Researcher: The target is a DUF3291 domain-containing protein from Gammaproteobacteria.

Target sequence: MHYHLAQLNVAQLLQPIDHPDTREFKDNLSRINALAETSEGFIWRLKDAEEAAQPPVFPEEPTIISTLSVWTSPELLKNYVYKTEHGTFFKRRKAWFAPQTVANYVLWWIPVGHHPTNAKARERLLHLRQHGETEFAFSFRQIIYPQE

Starting minibinder sequence: SEEEEYKESMRFLNSLKSKHGLTDEDFELFSAWYLAVANDDKESAKILDENYIDRVLKIMSDYGLFKYFLF

In silico complex, binder last:
């Protein structure tokens, strides 16, 4: 069985996504998502009608935003993250995000040709928060490869 | 100001070193990268990308620093 890498990242905004103080972040999020789509190793991300058709990862927390995507490898995802934060975006994080004390991203392996849902991604993030890195849910601190 | 931005950057970096237990060598490299990004120093960032990207990414992985980034 061949696998791709799924990722979910969440961030707690200080203001709602449609608030005037969040407009710059919203514009930069669009740019970052466009960058992901042209990056080596990118497969898919949740967007548009498909995103609108399902509950958010944390529906009870409307200021939590998320990105959900699939990549060919952890190394290519790391390269994308490095390039995305390579500039002024990094400086402005404090203006947009509340500090987080729990895991705010999770990685897992998904069979080639499959796409995750928000519900499945939430399950992986909560598992990581509760158990640490396992074959079911992990992070870049410890990548656990699937057995073939 | 630039001085206040530098002081804020160093407070964050020292906090990361303490909180995550970076060695002096890893801290020096990560700090050089972070400051190049924070100062929009494209020439330093280019040199770091060309010579050290794998080490910076390994530091970010090993010490759990990816949590400070947006994906």
């Amino acid at each position: 069985m061949h696998y791709h890498l799924a990722q979910l990242n969440v961030a707690q905004l200080l203001q709602p996504i449609d608030h005037p103080d969040t407009r710059e972040f919203k514009d930069n999020l669009s740019r970052i998502n466009a960058l992901a789509e042209t990056s080596e190793g990118f497969i898919w991300r949740l967007k548009d009608a498909e995103e609108a058709a399902q509950p958010p990862v944390f529906p009870e927390e409307p200021t939590i935003i998320s990105t959900l995507s699939v990549w060919t490898s952890p190394e290519l995802l790391k390269n994308y993250v490095y390039k995305t934060e390579h500039g002024t975006f990094f400086k402005r994080r404090k203006a947009w995000f509340a500090p987080q004390t729990v895991a705010n991203y999770v990685l897992w392996w998904i069979p080639v040709g499959h796409h995750p849902t928000n519900a499945k991604a939430r399950e992986r993030l909560l598992h990581l928060r509760q158990h640490g890195e396992t074959e079911f849910a992990f992070s870049f601190r410890q990548i656990i490869y699937p057995q073939e | 100001s630039e001085e206040e931005e530098y002081k804020e950057s160093m407070r964050f970096l020292n906090s990361l070193k303490s909180k995550h237990g970076l060695t002096d060598e890893d801290f020096e490299l990560f700090s050089a990268w972070y400051l190049a990004v924070a100062n929009d120093d494209k020439e330093s960032a280019k040199i770091l990308d060309e010579n050290y990207i794998d080490r910076v990414l390994k530091i970010m992985s090993d010490y759990g620093l990816f949590k400070y980034f947006l994906f």

Modeller: Each mutation's effect is inferred from a predicted interface, so structures and outcomes alike are computed, not measured.

Researcher: The first design changes A to V at position 38, in the binder's second helix, where the alanine's backbone hydrogen-bonds to target K91. Does that leave predicted binding unchanged?

Modeller: No, predicted binding drops sharply. The variant cannot be placed reliably on the target, so no contacts explain why a modestly larger side chain costs so much. The starting design remains the baseline.

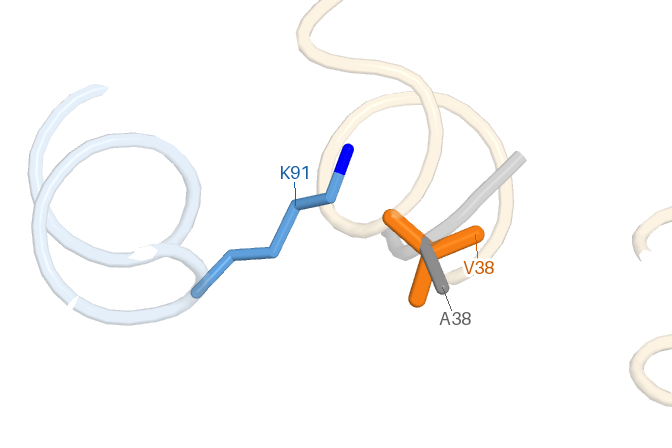
A to V at position 38 beside target K91, with the old side chain gray, the new one orange and the target blue. Dashes in these pictures mark polar contacts in a single prediction; only those that persist from model to model count as bonds in the text.

Researcher: Binder F69, in the terminal loop, rests against target V81, E85 and F90. Does F to T at position 69 leave binding intact?

Modeller: No, it severely impairs predicted binding, and no dependable complex emerges. Small, polar threonine probably cannot cover the hydrophobic surface that the ring does.

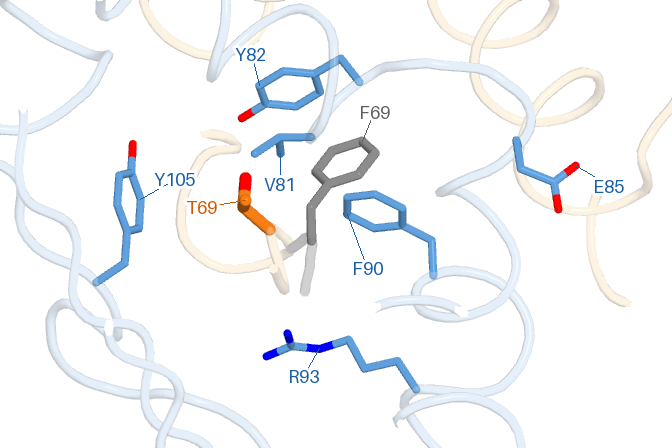
F to T at position 69, with target V81, E85 and F90 among the residues shown.

Researcher: Next come W to M at position 33 and F to Q at position 71. Binder W33 lies against target Y82 and hydrogen-bonds to it. Binder F71 touches target Q7, V81, Y105 and F140, with a backbone hydrogen bond to T67. Claim: this variant binds better than the baseline. Agree or disagree?

Modeller: Disagree; it is predicted to bind far worse, and its placement is uncertain. Losing two aromatic side chains plausibly removes much of the buried surface, though their effects cannot be separated.

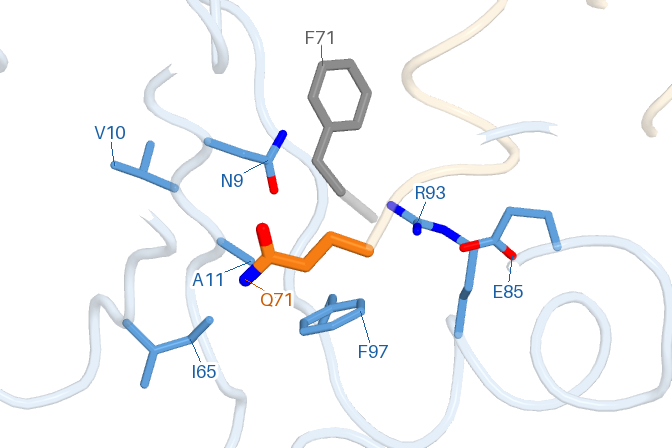
F to Q at position 71, overlaid on the baseline pose, with target residues including N9, E85, R93 and F97.

Researcher: Binder E8 forms a salt bridge with target K94, while binder A45 has no consistent partner. Do E to L at position 8 and A to K at position 45 together leave binding unchanged?

Modeller: No, computed binding falls steeply, with no trustworthy arrangement of the chains. Leucine cannot keep the salt bridge, but the added lysine could also contribute.

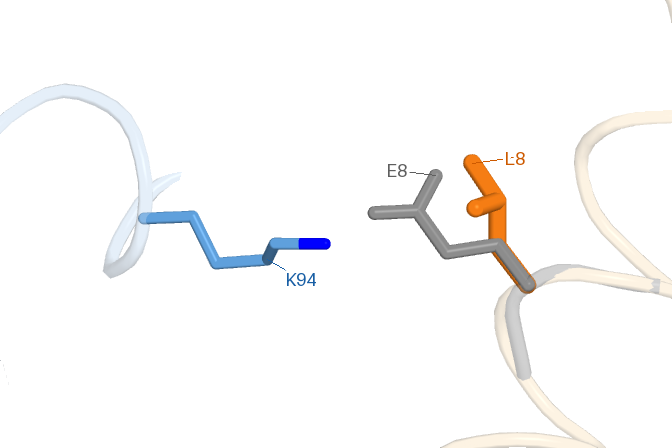
E to L at position 8, overlaid on the baseline pose, with target K94.

Researcher: In the binder's third helix, S61 hydrogen-bonds to target K78. Does S to K at position 61 leave binding intact?

Modeller: No, modelled binding is badly impaired, and the binder's position is unresolved. A likely cause is that a small hydrogen-bond partner becomes a long, positive side chain facing another lysine.

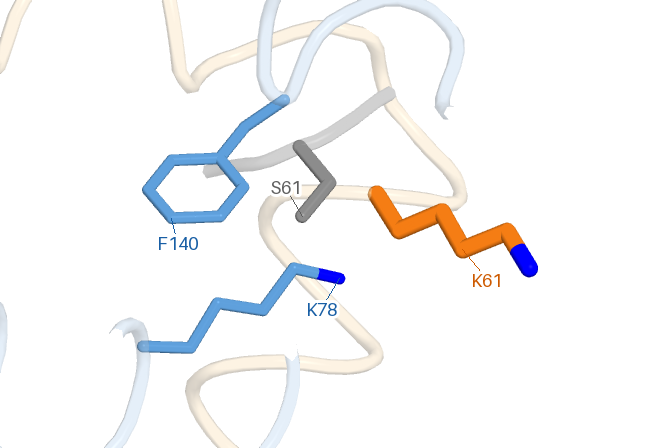
S to K at position 61, with target K78 and F140.

Researcher: Take W to I at position 33 with A to Y at position 38, whose original residues contact target Y82 and K91, respectively. I claim this binds better than the baseline. Do you agree?

Modeller: I disagree; expected binding is much weaker, and there are no reliable contacts to inspect. Isoleucine lacks tryptophan's broad ring and hydrogen-bond donor, and tyrosine adds considerable bulk. Either or both could be responsible.

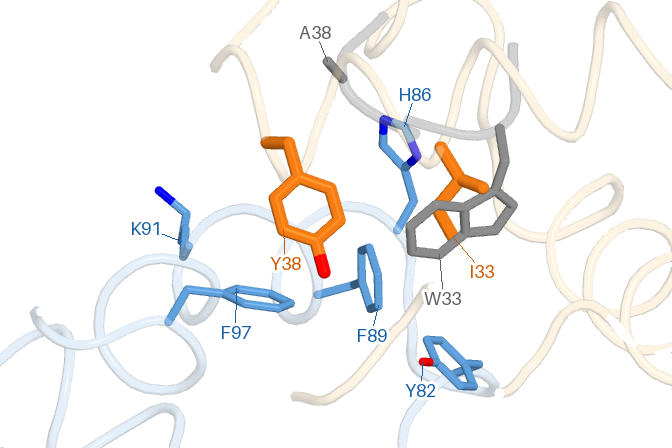
W to I at position 33 and A to Y at position 38, with target Y82, H86, F89, K91 and F97.

Researcher: Binder K67 leans on target Y105, and its backbone hydrogen-bonds to target N104. Does K to I at position 67 leave binding unchanged?

Modeller: No, predicted binding goes far down, and the complex is poorly defined. Isoleucine is nonpolar and branches next to the backbone, which may suit this loop less than a flexible, polar side chain.

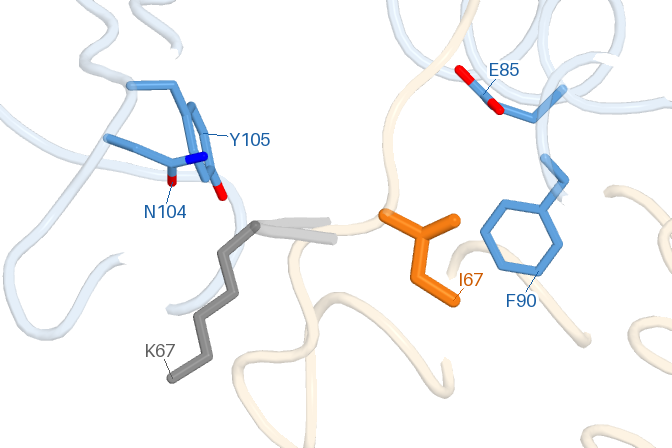
K to I at position 67, overlaid on the baseline pose, with target E85, F90, N104 and Y105.

Researcher: Binder L57 touches target K78 and Y82, and binder F66 sits among target K78, V81, Y105 and F140. Do L to A at position 57 and F to L at position 66 leave binding intact?

Modeller: No, the pair greatly weakens computed binding and leaves no convincing fit. Both mutations shrink hydrophobic side chains, perhaps opening gaps, but neither can be blamed alone. The baseline is still the starting design.

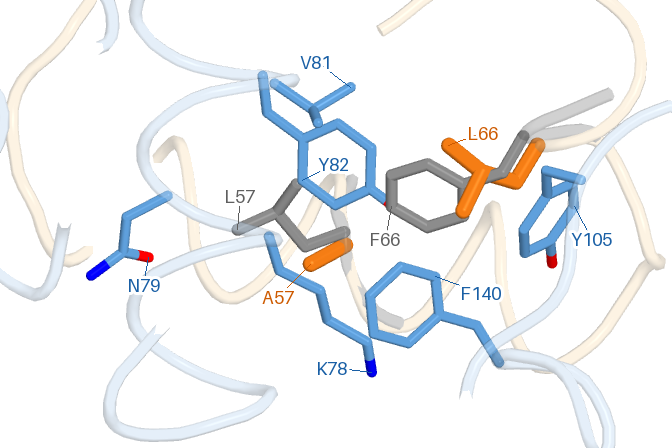
L to A at position 57 and F to L at position 66, with target K78, N79, V81, Y82, Y105 and F140.

Researcher: V56, in the binder's third helix, also touches target Y82. Claim: V to I at position 56 makes a better binder. Agree or disagree?

Modeller: Agree, it is predicted to bind better and becomes the baseline. Isoleucine meets the same tyrosine, and its extra carbon probably fills the space beside the ring more fully.

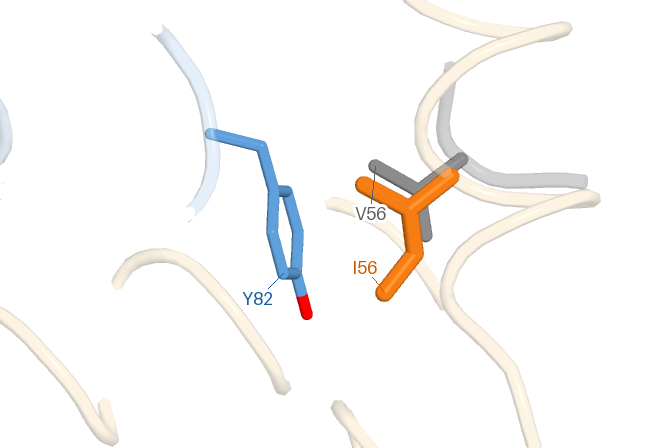
V to I at position 56, with target Y82.

Researcher: In this baseline, binder K67 makes just its backbone hydrogen bond to target N104. Does K to Q at position 67 leave binding unchanged?

Modeller: No, predicted binding goes up, and Q67 is carried forward. It keeps that bond and also rests on target Y105. Binder W33 and Y34 gain hydrogen bonds to the target backbone at Y82 and F90, respectively, and binder L70 reaches target V81. Binder F69 loses target N9, V81 and H86. Glutamine, flexible and polar but uncharged, may let the loop settle more favorably.

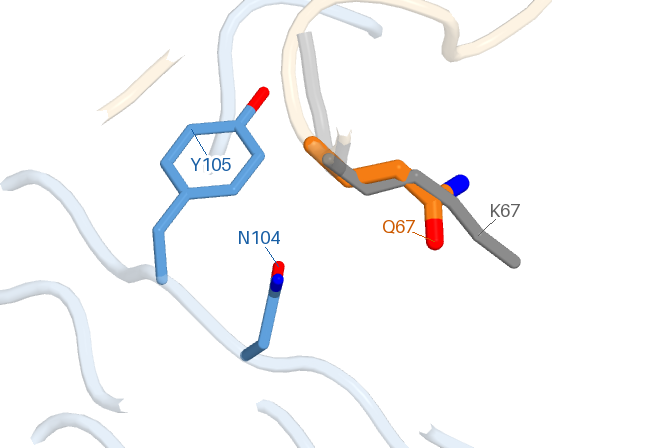
K to Q at position 67, with target N104 and Y105.

Researcher: E5, in the binder's first helix, forms a salt bridge with target K91. Does E to K at position 5 leave binding intact?

Modeller: No, it impairs modelled binding, so E5 stays. The new lysine only grazes target K91, and the hydrogen bonds from binder W33 and Y34 to the target backbone disappear. Reversing the charge probably turns attraction into repulsion.

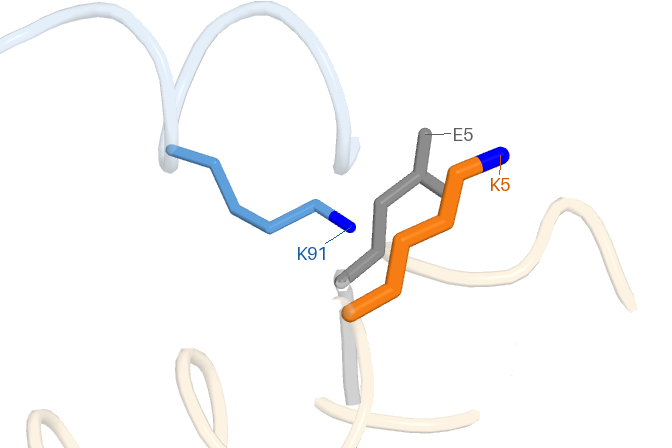
E to K at position 5, with target K91.

Researcher: Binder D62, in the third helix, only brushes target R141. Suppose I say D to S at position 62 improves on the baseline. Agree or disagree?

Modeller: Disagree; predicted binding is about equal, and the baseline stands. Serine's contact with target R141 is just as marginal, suggesting that this position contributes little.

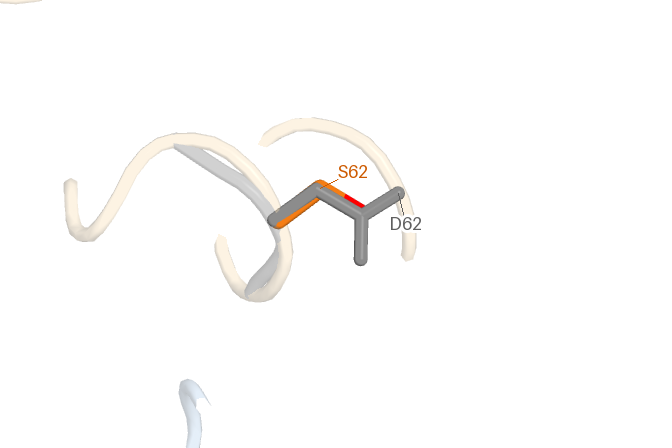
D to S at position 62, with no target residue near enough to draw.

Researcher: Now combine A to V at position 38 with I to E at position 53. Binder A38 has its backbone bond to target K91, and I53, in the binder's third helix, lies against target Y82. Is binding unchanged?

Modeller: Yes, essentially unchanged in the prediction, so neither is kept. V38 retains the bond and touches target G87 and K91. E53 still meets target Y82 and adds a salt bridge to target K83. Target F90 gains a contact with binder F71 but loses its hydrogen bond from binder Y34. Gains and losses may cancel. Since valine alone is so damaging in the starting design, its effect appears to depend on the surrounding sequence.

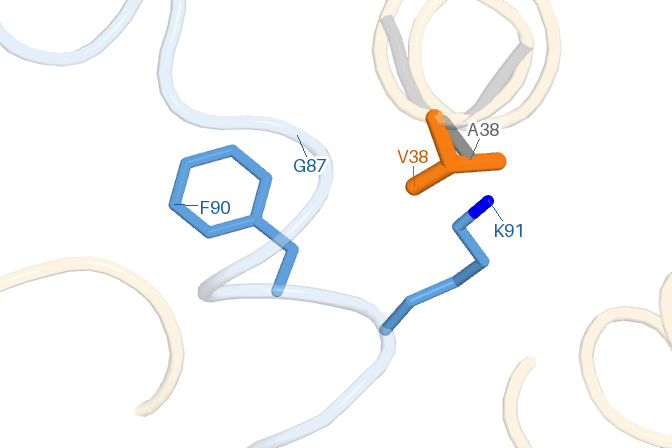
A to V at position 38, with target G87, F90 and K91.

Researcher: Binder W33 now spans target Y82 and F90 and hydrogen-bonds to the Y82 backbone. Does W to V at position 33 leave binding intact?

Modeller: No, expected binding weakens, and tryptophan stays. Valine touches only Y82, without the hydrogen bond. Binder F12, Y34 and A38 lose interactions with target R93, F90 and K91, respectively, although binder F71 picks up target F25 and F97. Valine seems too short to bridge the two rings.

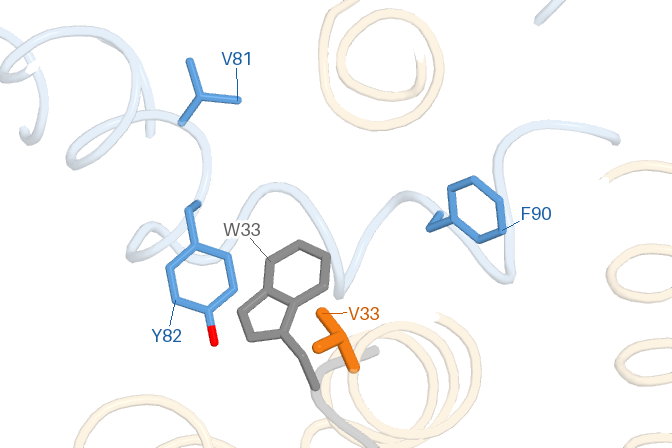
W to V at position 33, with target V81, Y82 and F90.

Researcher: A to D at position 38 again replaces the alanine whose backbone bonds to target K91. Claim: this variant beats the baseline. Agree or disagree?

Modeller: Disagree; it is predicted to bind far worse and is not kept. Despite their opposite charges, the aspartate hardly contacts target K91. Binder F12 also loses target R93, and binder Y34 its bond to the target F90 backbone. A carboxylate may be too costly to strip of water so close to the target surface.

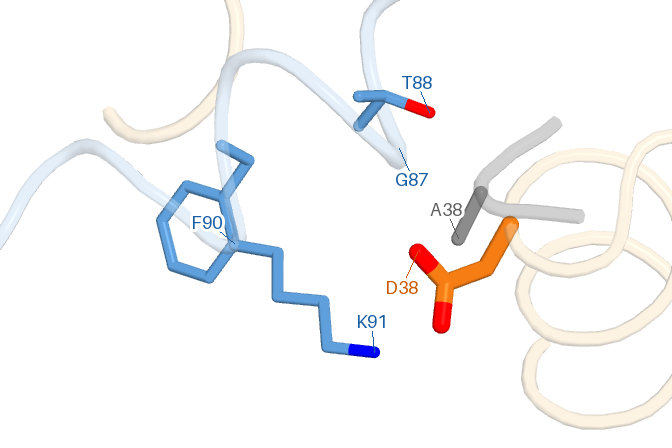
A to D at position 38, with target G87, T88, F90 and K91.

Researcher: Consider A to V at position 38 with I to K at position 53, where the old residues contact target K91 and Y82, respectively. Does this pair leave binding unchanged?

Modeller: No, computed binding goes up, making this the baseline. V38 nestles against target F90 and K91, while K53 lies along target N79 and Y82 and hydrogen-bonds to N79. Binder V37 gains target T84, binder F71 gains target F90 and R93, and binder Y34 no longer rests on F90.

Neither mutation appears alone on this background, so the credit belongs to the pair. Alongside V38, however, lysine does better than glutamate, perhaps because its long chain covers the tyrosine while its tip reaches N79.

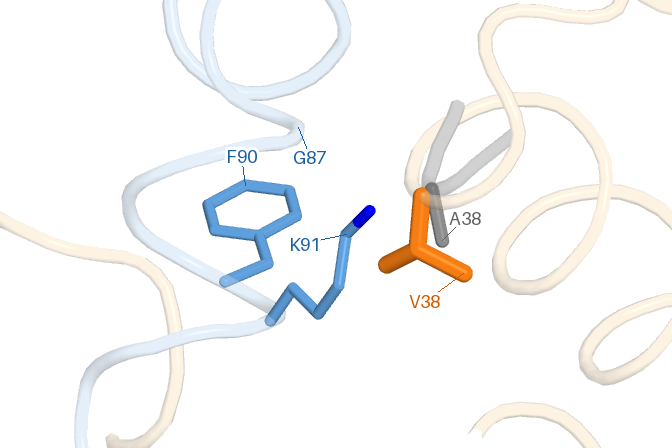
A to V at position 38, shown among target G87, F90 and K91.

Researcher: Which design ranks highest overall?

Modeller: That one, which carries V38, K53, I56 and Q67. It is predicted to bind far better than the start, with a confidently modelled interface.

Final sequence: SEEEEYKESMRFLNSLKSKHGLTDEDFELFSAWYLAVVNDDKESAKILDENYKDRILKIMSDYGLFQYFLF

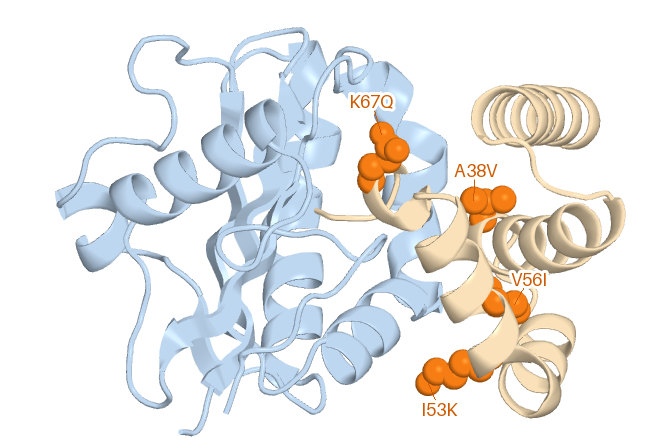
The whole final complex, with the target pale blue, the binder pale orange and side chains that differ from the start as orange spheres.

Researcher: What does this target want from a binder?

Modeller: The predictions favor close coverage of target Y82 and F90. Binder W33 bridges both, while D49, K53, I56 and L57 surround the tyrosine, with isoleucine preferred to valine at 56. A compact nonpolar residue suits binder position 38, though valine is part of an improvement only alongside K53, with I56 and Q67 in place.

In the binder's terminal loop, large hydrophobic side chains at 66, 69, 70 and 71 cover target V81, F89, F90, F97, Y105 and F140, although only F69 is probed alone. Glutamine is favored at 67. Among the polar contacts, binder E5 and E8 pair with target K91 and K94, and the small S61 hydrogen-bonds to target K78.

The predictions disfavor lysine at binder positions 5 and 61, which face target lysines, as well as aspartate at 38, isoleucine at 67, and small replacements for the aromatic side chains at 33 and 69.